The target is the transcriptional regulator FurA.

Target sequence: MATAMHRDEAEAHLRAAGLKVTAPRLAVLEAVTGNGHLDADAVHARVVDALPGTPLQSVYNVLGALHGAGLLRRIEPAGSAALYESRIGDNHHHVVCTRCHAVADVDCVVGEAPCLVPSTAGGFAIHTAEVTFWGLCADCQREATG

Starting binder: SHERELSEMRDVFLLGALEIRLRMRALEVDGRRIARVEAEILRDGRVLARMVQNKEVPSPRIREVRFPFRHRDLRFEVKLTLQ

This is the structural model for those sequences.
């Protein structure tokens, strides 16, 4: 069951991140939460439903601020626009459907944060790894096989 | 040549009947900074493919490197974010 973020929760998240609570920031955060992986245009469409007349540039600025504050994750699959998601702080990766372009999460089999053990000297270390797979989603596979 | 492992990350993915094992490393090779990704693709415990890519990371300003992989119909990309 997907659950939309309540206004009080969204305000609390903004304040905890040290961001001023504004209507556009609330609208963007609410638009992304519980709605999978959205590009800026898809986020904008949802924001305009709540705040008519909001410019697309404002949505870009808010997405950047929320991402920079750690409230959203931004992923950049090769050949695709940047996508935003509210799922943060865990080790998950993505599958992009080559036919319909749907994006789904893929969990690491070990089910934990990356197995990186800091042994670094001189500041050369792997901080994170993001893995993207391309293939046919279940619906497109069913359609192809009949 | 002299190769020293500076950091390492491992991951395993299951995609249908395939198991994809990744080993991602930050290395120093003869004084050069190298990011290396090794991928093994397995089915039923049998290795179908082993692939290795190396990319030099000559400057600490380079914070991100990408490693595209392809084996038959399987396509994936590993994006590493560096310190």
């Amino acid at each position: 069951m997907a659950t939309a973020m309540h206004r009080d929760e969204a305000e609390a998240h903004l304040r905890a991140a040290g961001l001023k609570v504004t209507a556009p920031r609330l609208a963007v955060l609410e638009a992304v939460t519980g709605n999978g992986h959205l590009d800026a245009d898809a986020v904008h469409a949802r924001v305009v439903d709540a705040l008519p007349g909001t410019p697309l540039q404002s949505v870009y600025n808010v997405l950047g601020a929320l991402h920079g504050a750690g409230l959203l994750r931004r992923i950049e699959p090769a050949g695709s626009a940047a996508l935003y998601e509210s799922r943060i702080g865990d080790n998950h990766h993505h599958v992009v459907c080559t036919r319909c372009h749907a994006v789904a999460d893929v969990d690491c089999v070990v089910g934990e944060a990356p197995c990186l053990v800091p042994s670094t000297a001189g500041g050369f270390a792997i901080h994170t790894a993001e893995v993207t797979f391309w293939g046919l989603c279940a619906d497109c596979q069913r359609e192809a096989t009949g | 040549s002299h190769e020293r492992e500076l950091s390492e990350m491992r991951d395993v993915f299951l995609l249908g009947a395939l198991e994809i094992r990744l080993r991602m490393r930050a290395l120093e090779v003869d004084g050069r900074r190298i990011a290396r990704v090794e991928a093994e693709i397995l089915r039923d415990g049998r290795v179908l493919a082993r692939m290795v890519q190396n990319k030099e990371v000559p400057s600490p300003r380079i914070r991100e490197v990408r490693f595209p992989f392809r084996h038959r119909d399987l396509r994936f990309e590993v994006k590493l974010t560096l310190q």

Every structure and every effect on binding described here comes from computation, not from experiment.

The first design combines L6->E and L14->R. The binder's L6, on its first strand, rests against the target's F124, and L14, in the following loop, touches the target's V109. The modelled interface is essentially unchanged. Both new residues keep those partners, probably through the nonpolar stems of their side chains, although the binder's M9 loses the target's P114. The starting binder remains the baseline.

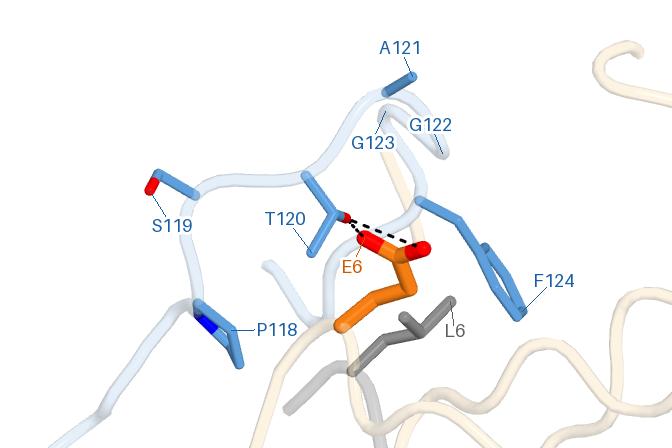
L6->E beside target residues P118 to F124, with the old side chain gray, the new one orange and the target's residues blue. Dashes in these pictures mark polar contacts in a single prediction; a bond that most other predictions lack is treated as absent in the text.

Next, L14->R is made alone, replacing the leucine that lies against the target's V109. Predicted binding stays about the same. Arginine still reaches V109, and the binder's M9 picks up the target's I126. This loop position appears to have room for a charge.

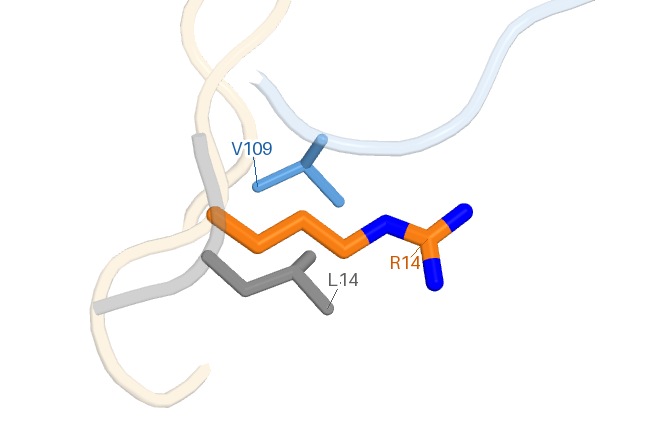
L14->R and the target's V109.

L6->I changes the branching of the side chain that meets the target's F124. The design ranks level with the baseline. Isoleucine makes the same contact, so the exact shape seems to matter little.

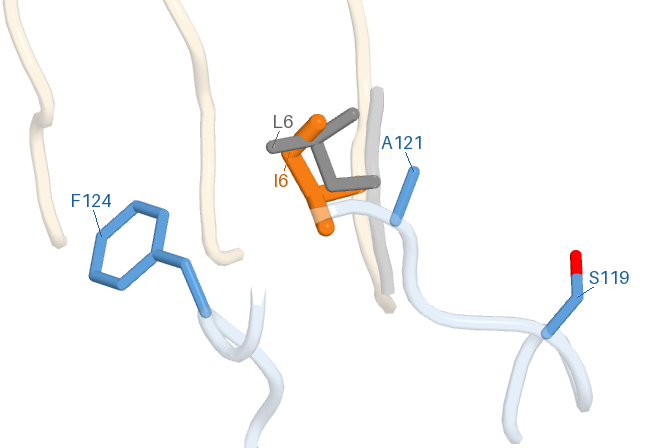
L6->I with the target's S119, A121 and F124.

L6->E on its own puts an acid in place of that same leucine beside the target's F124. The replacement is computed to be neutral. Glutamate also lies against the ring. With leucine, isoleucine and glutamate performing alike, this is probably an exposed edge of the interface.

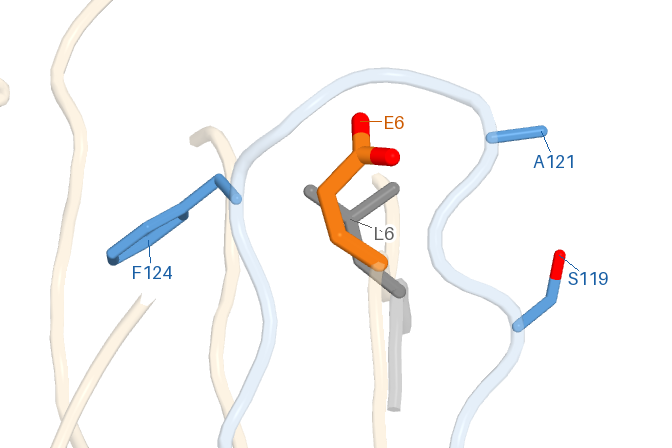
L6->E with the target's S119, A121 and F124.

L74->M alters a residue on the binder's sixth strand that only grazes the target's F133. No real change in affinity is expected. Methionine finds no lasting partner, while the binder's M9 trades the target's P114 for I126. There was presumably little to lose at position 74.

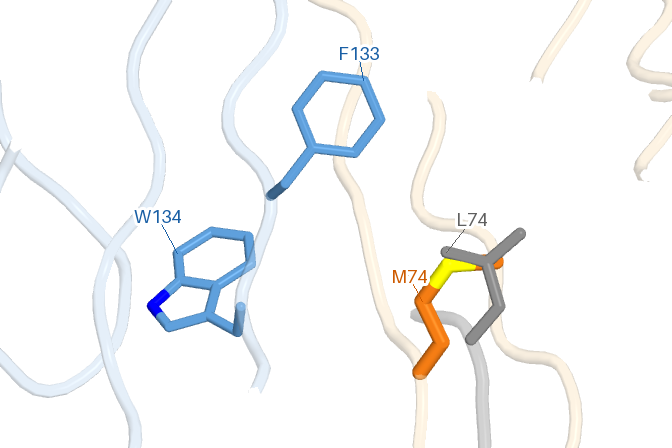
L74->M near the target's F133 and W134.

R4->L and F13->P come together. R4, on the binder's first strand, just brushes the target's A121, while F13, in the loop, sits against the target's H93, V131 and F133. The modelled interface improves, and this design becomes the baseline. The binder shifts, bringing L4 onto the target's P118 and P13 onto its V95 and V106, while the binder's L6 and S7 lose their hold on the target's F124, A125 and I126. Leucine suits a nonpolar proline ring, and P13 may stiffen the loop, but neither replacement is tested alone, so the credit cannot be assigned.

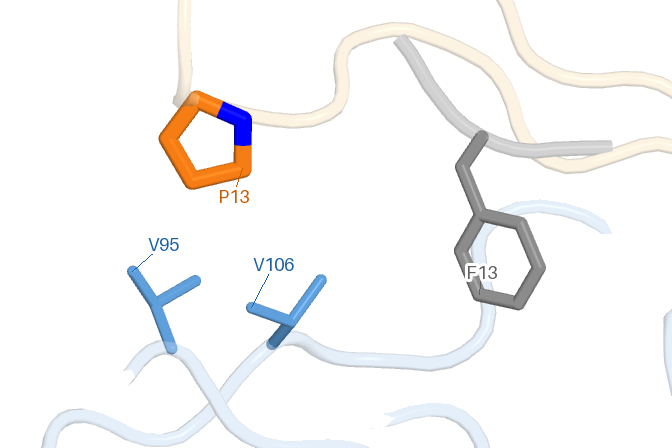
F13->P with the target's V95 and V106, the old binder overlaid on the new pose.

L14->R is tried on this baseline, where the leucine touches the target's V95. Predicted binding is neither stronger nor weaker. The binder moves again and arginine has no steady partner, which suggests that the leucine's contact contributes little.

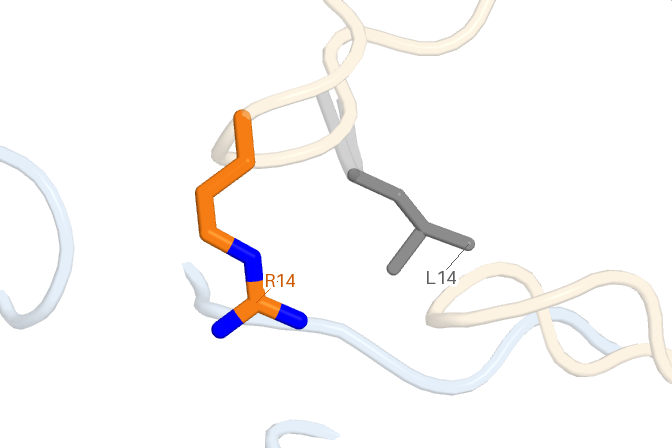
L14->R, the old binder overlaid on the new pose, with no target residue near enough to draw.

Another design pairs H2->D with S7->W. H2, near the binder's N-terminus, contacts the target's S119, and S7, on the first strand, contacts the target's A113. The pair ranks about the same as the baseline. D2 has no lasting contact, whereas W7 spreads over the target's H93, C115, L116 and V131. A gain and a loss may cancel, or the extra packing may simply add little.

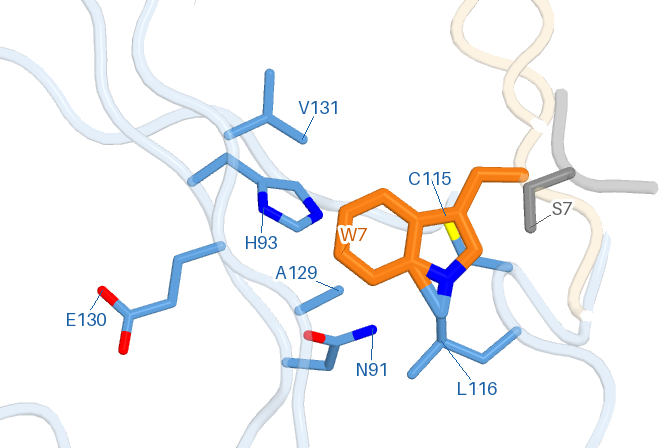
S7->W among the target's N91, H93, C115, L116 and A129 to V131.

V12->M lengthens a binder loop residue that leans on the target's F133. The modelled interface neither improves nor deteriorates. The pose shifts and methionine settles on no target residue, so valine's contact with F133 looks dispensable.

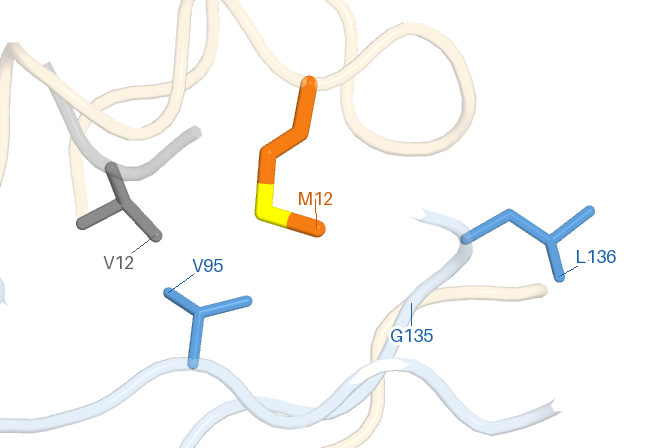
V12->M with the target's V95, G135 and L136, the old binder overlaid on the new pose.

M9->Y is combined with R75->L. On this baseline the binder's M9 lies against the target's H93, V131 and F133, and R75, on the sixth strand, touches the target's W134 and shares a backbone hydrogen bond with it. The combination is computed to make little difference. Tyrosine keeps all three partners and adds a hydrogen bond to H93, and the binder's V12 gains the target's V106, with no evident payoff. L75 retains both interactions with W134, as is reasonable, since backbone pairing does not require a particular side chain.

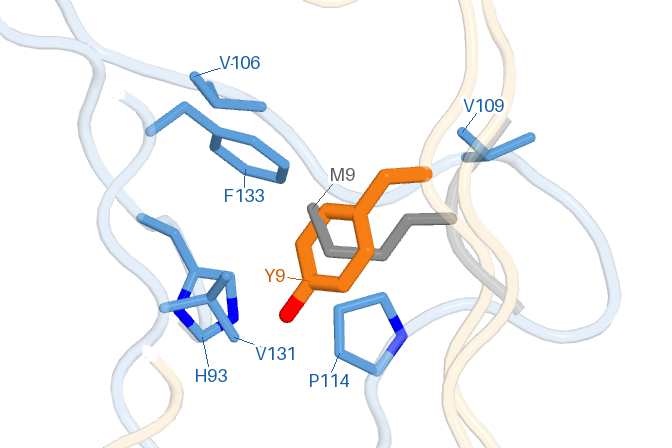
M9->Y with the target's H93, V106, V109, P114, V131 and F133.

V12->R and L82->P replace the binder's loop valine on the target's F133 and its sixth-strand leucine on the target's F124 and I126. Affinity is expected to stay much as it is. R12 has no steady contact, P82 only skims the target from F124 to H127, and the binder's A26 loses the target's A125. Proline usually disrupts a strand, and the contacts do not explain why these losses are tolerated.

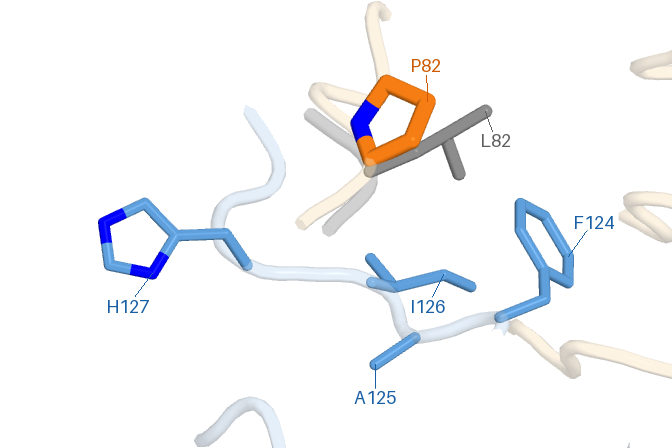
L82->P beside the target's F124 to H127.

D11->Q is then made together with L14->R. D11, on the binder's first strand, has no stable target contact on this baseline, and L14 touches the target's V95. Predicted binding is stronger, and both replacements are carried into a new baseline. In a shifted pose, Q11 hydrogen bonds to the target's N91 and H93 and rests against H93 and C108. R14 lies on the target's V109 and forms a backbone hydrogen bond with D107. The binder's L6 and S7 recover their original contacts, though A26 loses the target's A125.

Glutamine is longer than aspartate, uncharged, and able to donate as well as accept hydrogen bonds, which may suit this polar patch. Since L14->R alone was neutral on the same baseline, D11->Q appears necessary for the gain, but it may need the arginine alongside it.

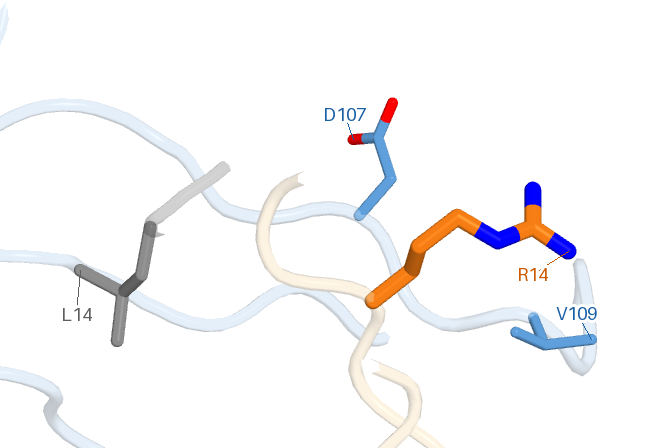
L14->R with the target's D107 and V109, the old binder overlaid on the new pose.

P13->N replaces the binder's loop proline, which now sits on the target's H93 and F133. The modelled interface deteriorates, so proline stays. Asparagine keeps only F133, and the neighbors suffer too: Q11 no longer packs against H93, R14 loses its backbone bond to the target's D107, and the binder's L74 leaves F133. A flexible, polar residue probably holds the loop less well and is a poorer match for these rings.

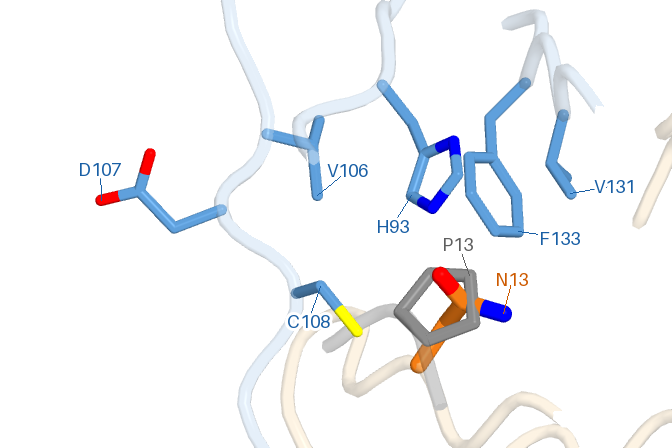
P13->N with the target's H93, V106 to C108, V131 and F133.

L22->D puts an acid on the binder's second strand, where leucine contacts the target's V131. The design ranks better and becomes the baseline. Aspartate hardly reaches V131, so its own contacts do not explain the result. Elsewhere, Q11 gives up the target's H93 and hydrogen bonds to the backbone of A129, the binder's L15 gains the target's V95 and V106, and L74 loses F133. The shorter side chain may let the nearby loop settle more snugly.

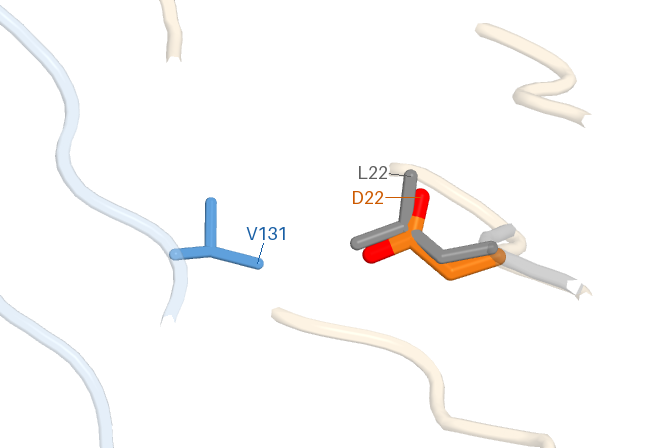
L22->D and the target's V131.

L80->M changes a residue on the binder's sixth strand that rests on the target's A129. Predicted binding holds steady. Methionine reaches the target's I126 instead. The binder's K79 and T81 gain packing against the target's E130 and H127, respectively, while T81 loses a hydrogen bond to the backbone of T128. This looks like an even exchange between similar nonpolar residues.

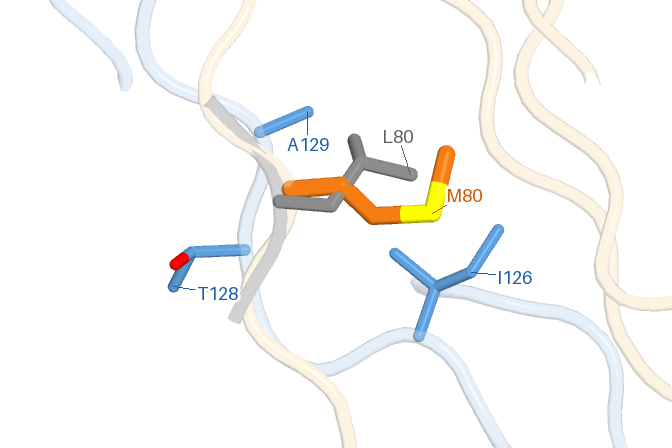
L80->M with the target's I126, T128 and A129.

Q83->M replaces the binder's C-terminal residue, which pairs through its backbone with the target's F124 and A125 and both touches and hydrogen bonds to H127. The replacement is computed to be neither favorable nor unfavorable. Methionine keeps the backbone pairing and packs against A125 and H127, but the H127 hydrogen bond goes, as does the bond from the binder's T81 to the target's T128 backbone. The preserved pairing likely matters more than the side chain.

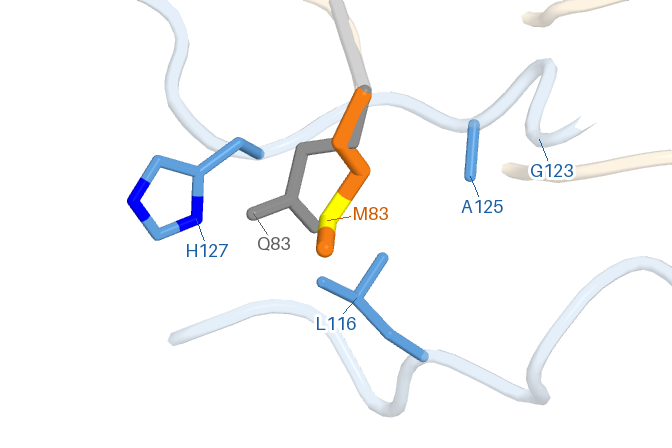
Q83->M with the target's L116, G123, A125 and H127.

The best design overall carries R4->L, D11->Q, F13->P, L14->R and L22->D. It ranks far better than the starting binder, and its interface is predicted with confidence.

Final binder: SHELELSEMRQVPRLGALEIRDRMRALEVDGRRIARVEAEILRDGRVLARMVQNKEVPSPRIREVRFPFRHRDLRFEVKLTLQ

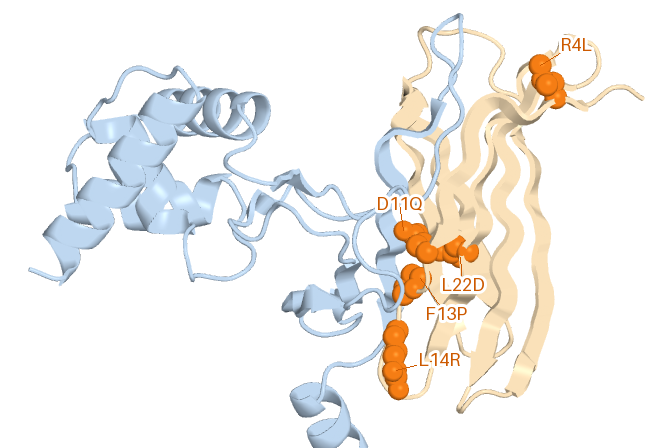
The whole final complex, with the target pale blue, the binder pale orange and the side chains that differ from the start as orange spheres.

For this target, the predictions favor a binder that pairs edge to edge with the stretch from F124 to W134. Binder residues 75, 77, 79, 81 and 83 supply the backbone hydrogen bonds, and K79 adds a salt bridge to the target's E130. Mostly nonpolar side chains cover the adjoining surface: the binder's L15, L18, I20 and F76 on the target's F133, its M9, M24 and L80 on A129, and its A26 and L82 on F124 and I126. Many of these were never varied, so their individual worth is unknown.

The clearest preferences lie in and around the binder's first loop. The models favor glutamine at 11 to hydrogen bond with the target's N91 and A129 backbone, and proline at 13 against H93, V131 and F133. Arginine at 14, helpful only in the design that also introduced Q11, joins V12 in backbone bonding to the target's D107 and V109. At 22, the short aspartate is preferred to leucine. L4 arrived with P13 but has no steady contact in the final model.

The predictions argue against asparagine at 13 and, by inference, against loosening that loop. They also give little reason to add nonpolar bulk for its own sake, since the designs with tryptophan at 7, tyrosine at 9 or methionine at 12, 74, 80 or 83 all rank about level with their baselines.